Side-chain substitutions in a minibinder against the fumarate and nitrate reduction regulatory protein

The target was the fumarate and nitrate reduction regulatory protein, represented by this sequence: MIISLSGRSLFRKARPLFKAGDELKSLYAIRSGTIKSYTITEQGDEQITGFHLAGDLVGFDAIGSGHHPSFAQALETSMVCEIPFETLDDLSGKMPNLRQQMMRLMSGEIKGDQDMILLLSKKNAEERLAAFIYNLSRRFAQRGFSPREFRLTMTRGDIGNLSGA

The starting binder had this sequence: QHIDDFDISSREGYEELVKWLKEKAREFAKDFLGDDIDEDDLEFQVLEYKNDKGKILFIVLVEAKDGRQYPLIFD

The two are predicted to dock like this:
Amino acid sequence: MIISLSGRSLFRKARPLFKAGDELKSLYAIRSGTIKSYTITEQGDEQITGFHLAGDLVGFDAIGSGHHPSFAQALETSMVCEIPFETLDDLSGKMPNLRQQMMRLMSGEIKGDQDMILLLSKKNAEERLAAFIYNLSRRFAQRGFSPREFRLTMTRGDIGNLSGA
Amino acid sequence: QHIDDFDISSREGYEELVKWLKEKAREFAKDFLGDDIDEDDLEFQVLEYKNDKGKILFIVLVEAKDGRQYPLIFD
């Protein structure tokens, strides 16, 4: 439903979807590929906040303030639907199924962040790496891909930045 | 042969399992990393993960010299 609201754009590796400080104009629906989201600390260090896959919608954290507080960039060639926020906002008021889909996506991100908080507080570095890989496996299974073996598009350093492993 | 056939309560049995897991992961390396990799120059990390149901899974993370990598999950 959300993907059908706009045309598709190809994002090559390292191309940004948005940068911190950008005015909220669009949300980004991932049709294929992998997107990294991150913030920059006061010390100037990158802190990864998530990896986003097909079916995810990116940019929710800009809705409250009207500006993106984070960066998002492609980790591989990705097909992304750029959806004007005013269109999505207007249609969600008219289409209950679209509104519910948006709410479920936001809720999923909150749950994922809570799971990561628990993981960081309860597991050692190797256990955190294993949990990250297992979570990714389950996400591929939900998308109809193999849960037993898959290629990683993110670097080992990026995985460690997110998971503390 | 199956992951459950190994006696992981002993050091020797666990080491046999790790060797078997690495061999299985190596068999598919070209399929997932590409034909240009050297199968003899791979690094392996074997991880245990206890899922929400209490089941222990084994994960083999395979990495080529140039940083290309893939996991293989055994349950």

Every structure and binding outcome described here was predicted by computation, and none was measured.

The first round combined L47V and Y70H. The binder's Leu47, on its first strand, lay against target Glu126, Leu129 and Ala130, while its Tyr70, on the third strand, touched target Arg151. So edited, the binder was predicted to bind far less strongly. It could not be placed reliably on the target. Valine may have been too short to reach the target helix, although the two substitutions were not tested separately.

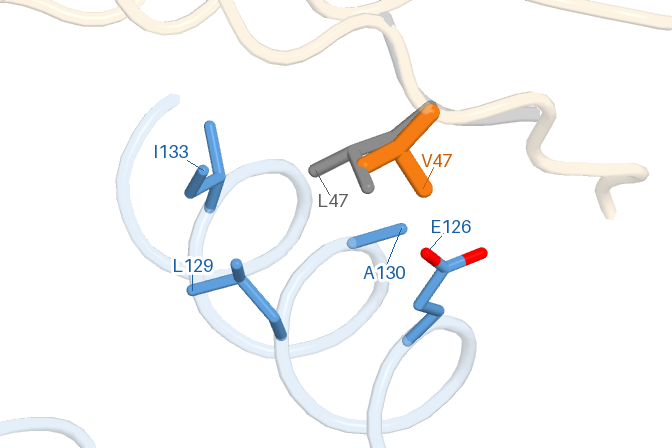
L47V overlaid on the earlier pose, with the old side chain gray, the new one orange, and target Glu126, Leu129, Ala130 and Ile133 blue. Throughout, dashed lines are the polar contacts of just the one model drawn; the discussion ignores those that don't recur across predictions.

Round two introduced Y49R on the first strand, where tyrosine rested on the target's helical Ala130, Ala131 and Tyr134. The substitution weakened the predicted interaction, and no dependable binding arrangement emerged. A flexible, charged side chain probably suited this largely nonpolar patch less well than a ring.

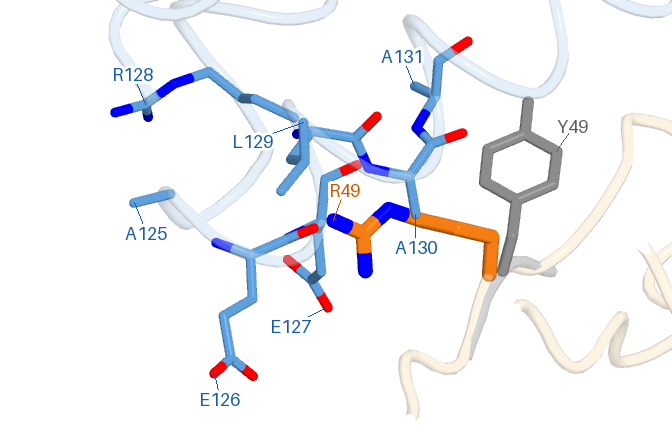
Y49R overlaid on the earlier pose, beside target Ala125 to Ala131.

Round three replaced the same tyrosine through Y49F. This variant showed greatly reduced predicted binding, and its position on the target was uncertain. Since only a hydroxyl group was removed, the ring's polarity may have mattered, but the tyrosine's contacts did not explain so large a loss.

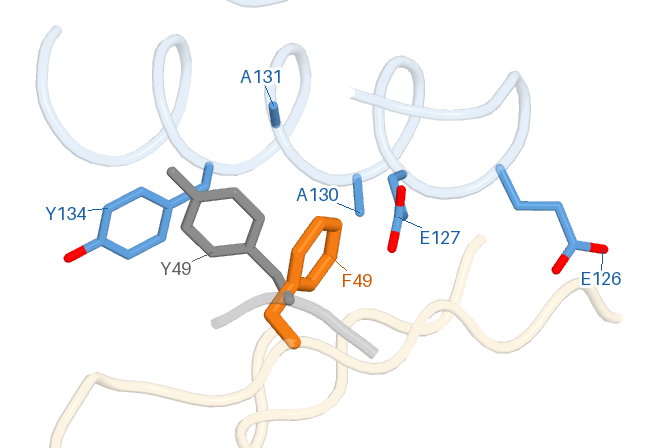
Y49F overlaid on the earlier pose, near target Ala130, Ala131 and Tyr134.

Round four made L57V on the second strand, where leucine touched target Tyr134. The variant's predicted binding outperformed the running best, until then the starting design, and L57V was carried forward. Valine kept the contact, while binder Leu72 drew back from target Glu149. The contacts offered no clear reason for the gain, though β-branched valine generally suits a strand.

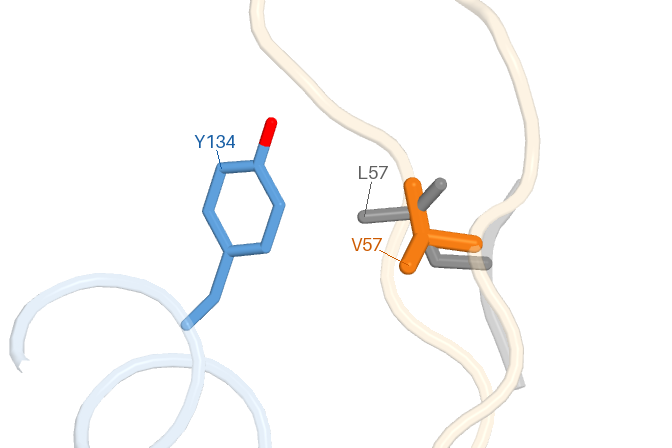
L57V beside target Tyr134.

Round five paired F28R, on the first helix, with L72R, on the third strand. The phenylalanine lay against target Glu149, and the leucine only grazed target Arg148 and Glu149. With both substitutions, the binder was expected to bind more strongly, and it became the running best. Each arginine formed a salt bridge with Glu149, and binder Tyr70 shifted from target Arg151 to the same glutamate. Charge complementarity probably helped, but neither substitution could be credited alone.

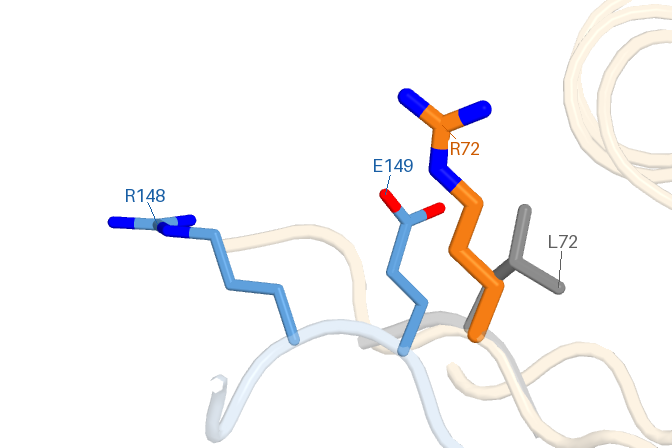
L72R beside target Arg148 and Glu149.

Round six brought P71W and I73N to the third strand. The proline contacted target Ile133, Phe150 and Leu152, and the isoleucine target Arg148; their backbones hydrogen-bonded to those of Phe150 and Arg148, respectively. Together the substitutions greatly weakened the modelled interaction. Both backbone bonds survived, the tryptophan also reached target Ser137 and Arg148, and the asparagine hydrogen-bonded to the backbone of target Pro147. However, binder Asp75 lost its salt bridge to target Arg148, binder Tyr70 left target Glu149, and binder Arg68 approached the like-charged target Arg151. The pair may have displaced the strand enough to outweigh the added contacts.

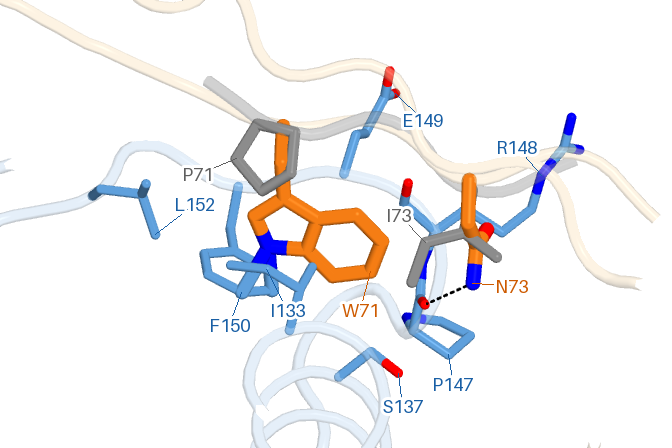
P71W and I73N among target Ile133, Ser137, Pro147, Arg148, Phe150 and Leu152.

Round seven tested I8L, at a loop position with no persistent target contact. The variant showed essentially unchanged predicted binding and was not retained. Leucine likewise stayed clear of the target, which probably explained the tolerance.

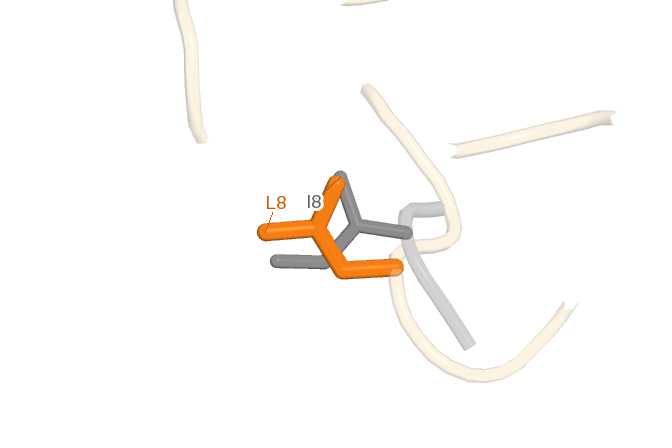
I8L, with no target residue near enough to be drawn.

Round eight made Q45M on the first strand, where glutamine hydrogen-bonded to target Arg156. The variant's computed binding fell far short of the running best. Methionine merely brushed target Leu129, and binder Gln69 also lost contact with target Arg156. That arginine seemed to need a polar partner, a role methionine fills poorly.

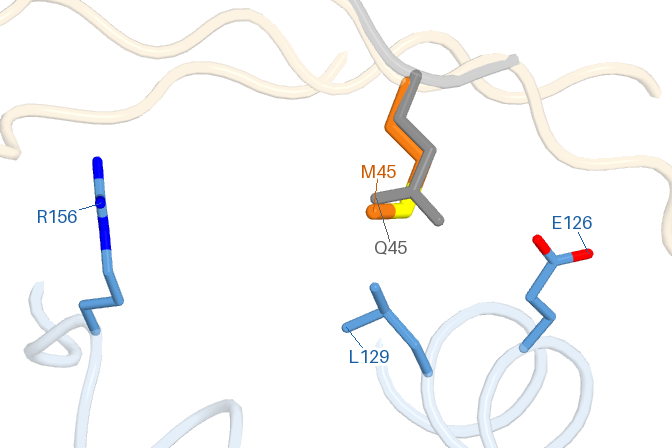
Q45M with target Glu126, Leu129 and Arg156.

Round nine introduced I73E, where isoleucine lay against target Arg148 and paired with its backbone. Edited in this way, the binder was predicted to bind much less strongly, and no reliable complex was obtained. Despite the nearby positive charge, glutamate may have been a poor replacement for a nonpolar, strand-favoring residue.

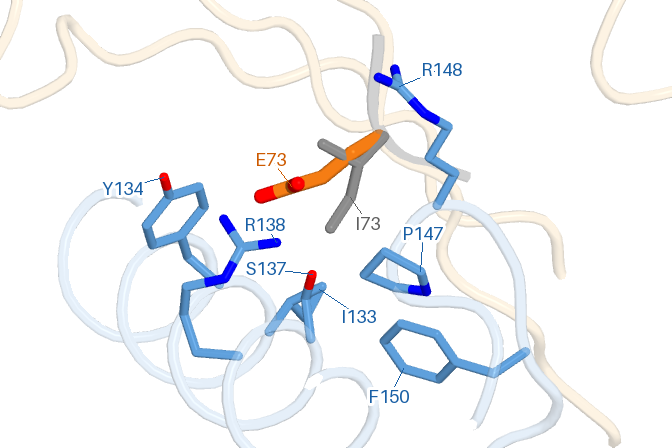
I73E overlaid on the earlier pose, near target Ser137, Pro147, Arg148 and Phe150.

Round ten tested Q69P on the third strand. The glutamine touched target Leu152 and Arg156 and shared a backbone hydrogen bond with the former. The substitution sharply weakened the predicted interaction and left the binder's placement unresolved. Proline lacks an amide hydrogen and constrains the backbone, so it probably disrupted this pairing.

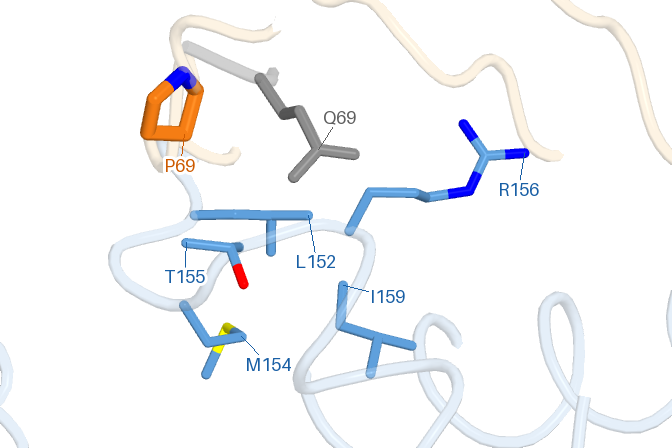
Q69P overlaid on the earlier pose, near target Leu152, Met154 and Arg156.

Round eleven combined F32I and R72E. The phenylalanine, on the first helix, covered target Glu149 and Phe150, and the arginine formed a salt bridge with that glutamate. The variant showed much reduced predicted binding, with no trustworthy arrangement on the target. Repulsion between glutamates and the loss of aromatic packing were both plausible causes.

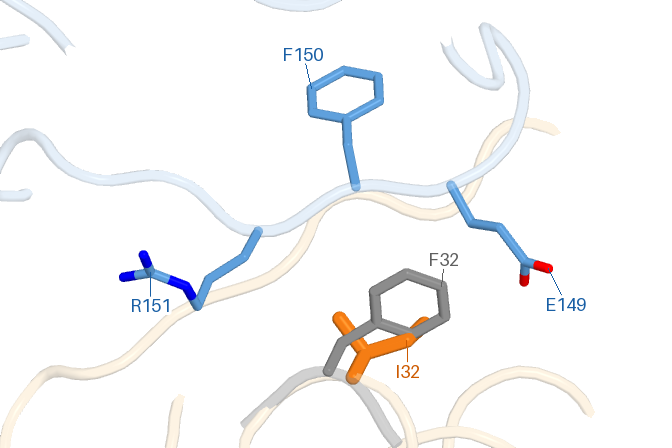
F32I overlaid on the earlier pose, beside target Glu149, Phe150 and Arg151.

Round twelve made P71V, where proline sat among target Ile133, Phe150 and Leu152. In predicted binding the variant outperformed the running best, which it replaced. Valine preserved those contacts and the backbone bond to Phe150. Binder Leu61 now touched target Arg156, although binder Arg72 lost its salt bridge and binder Ile73 its packing against target Arg148. Valine probably fitted the strand better while remaining compact enough for this hydrophobic site.

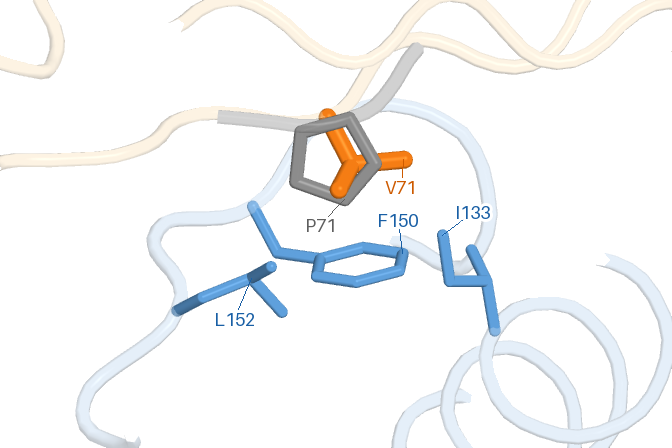
P71V among target Ile133, Phe150 and Leu152.

Round thirteen introduced R28I, replacing the helical arginine that formed a salt bridge with target Glu149. The edited binder was expected to bind about as strongly, and the running best stood. Isoleucine lay against the glutamate while binder Arg72 regained its salt bridge, suggesting that one positive partner could suffice.

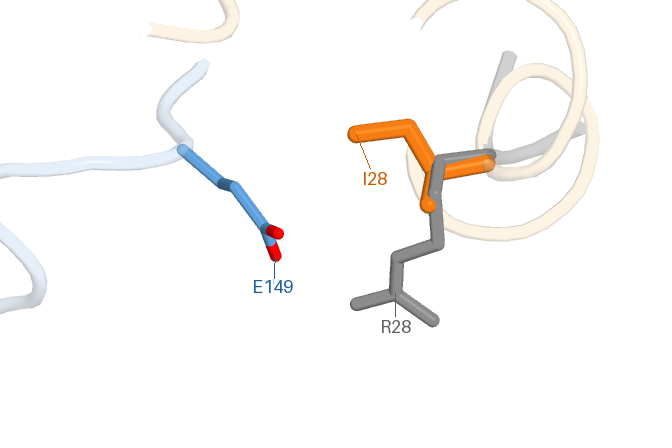
R28I beside target Glu149.

Round fourteen made D75W at the binder's C-terminus, where aspartate formed a salt bridge with target Arg148. The substitution left the predicted interaction much as it was and was not kept. Tryptophan rested against that arginine, and binder Arg72 again paired with target Glu149, perhaps offsetting the lost bridge.

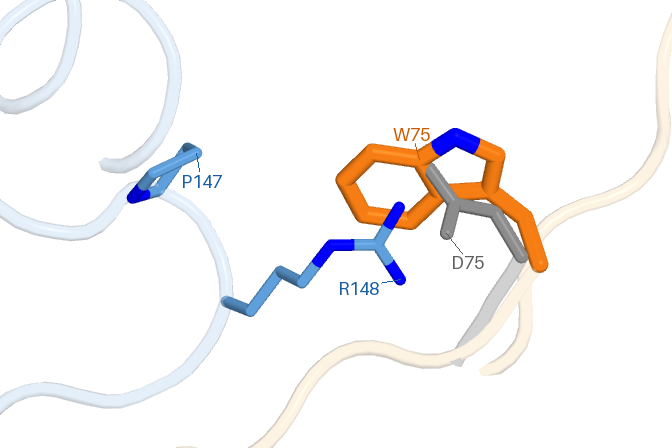
D75W beside target Pro147 and Arg148.

Round fifteen tested I59K on the second strand, where isoleucine contacted target Ala130 and Ile133. The variant showed greatly reduced modelled binding. Lysine kept both contacts and reached target Tyr134, and binder Arg72 recovered its salt bridge, but binder Tyr49 lost its hold on the target helix. A charge on this nonpolar surface probably dislodged the neighboring ring.

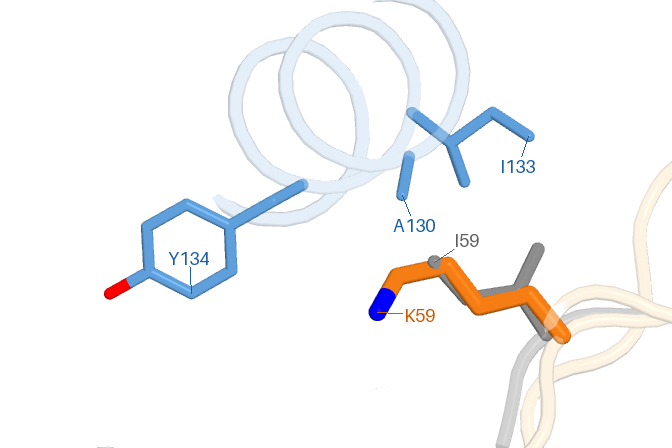
I59K with target Ala130, Ile133 and Tyr134.

Round sixteen made V71F, where valine contacted target Ile133, Phe150 and Leu152. The variant's predicted binding underperformed the running best. Phenylalanine retained these contacts and the backbone bond, binder Arg68 met target Arg151, and binder Tyr70 hydrogen-bonded to target Glu149. Binder Gln69, however, no longer packed against target Leu152, suggesting that the larger side chain crowded the site.

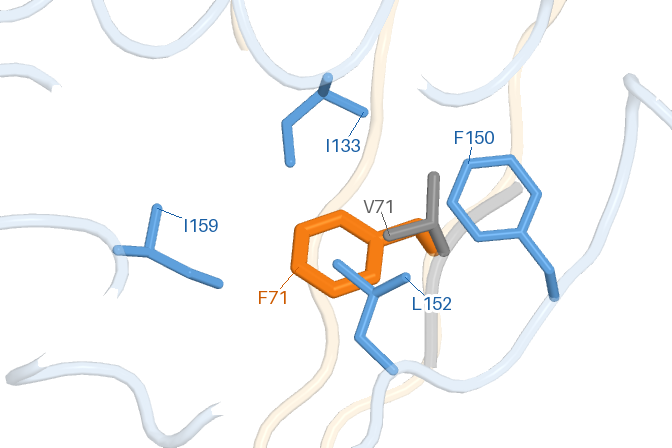
V71F among target Ile133, Phe150, Leu152 and Ile159.

Round seventeen introduced Y49H, where tyrosine covered target Ala130, Ala131 and Tyr134. With this substitution the binder was predicted to bind about as strongly, so the running best was retained. Histidine lost only the Ala130 contact. Given the earlier arginine and phenylalanine variants, the position appeared to prefer a ring with a polar group.

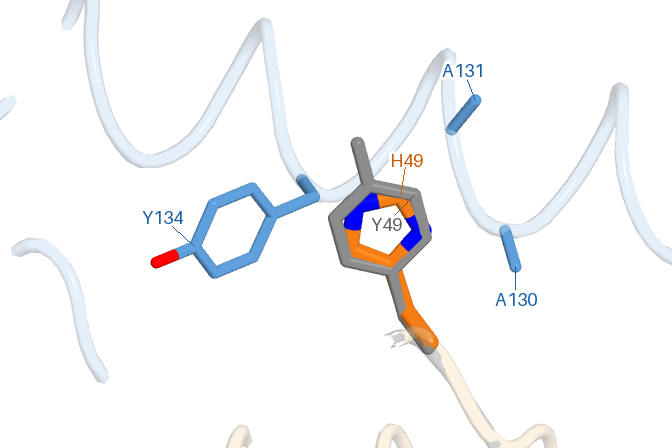
Y49H with target Ala130, Ala131 and Tyr134.

The best design overall carried F28R, L57V, P71V and L72R. Its interface was modelled with confidence, and its predicted binding far exceeded that of the starting design. Its sequence was: QHIDDFDISSREGYEELVKWLKEKARERAKDFLGDDIDEDDLEFQVLEYKNDKGKIVFIVLVEAKDGRQYVRIFD

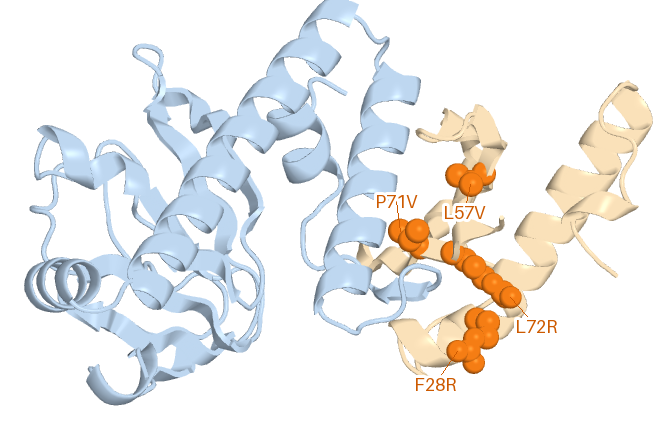
The final complex, with the target pale blue, the binder pale orange, and side chains that differ from the start as orange spheres.

Against this target, the predictions favored a binder strand whose Gln69, Val71 and Ile73 paired with the backbones of target Leu152, Phe150 and Arg148, with a compact, β-branched side chain at position 71. They favored covering the target helix from Glu126 to Tyr134 with the binder's nonpolar Leu47, Val57 and Ile59 and a polar ring at position 49. Target Glu149 was best met by binder Phe32 and an arginine at position 28 or 72, and target Arg156 by a hydrogen bond from binder Gln45, alongside a salt bridge from binder Glu63. Binder positions 8 and 75 tolerated the changes tried. The substitutions to avoid, by prediction, were proline at binder position 69, lysine at 59, glutamate at 73, methionine at 45, arginine or phenylalanine at 49, and a bulky aromatic at 71.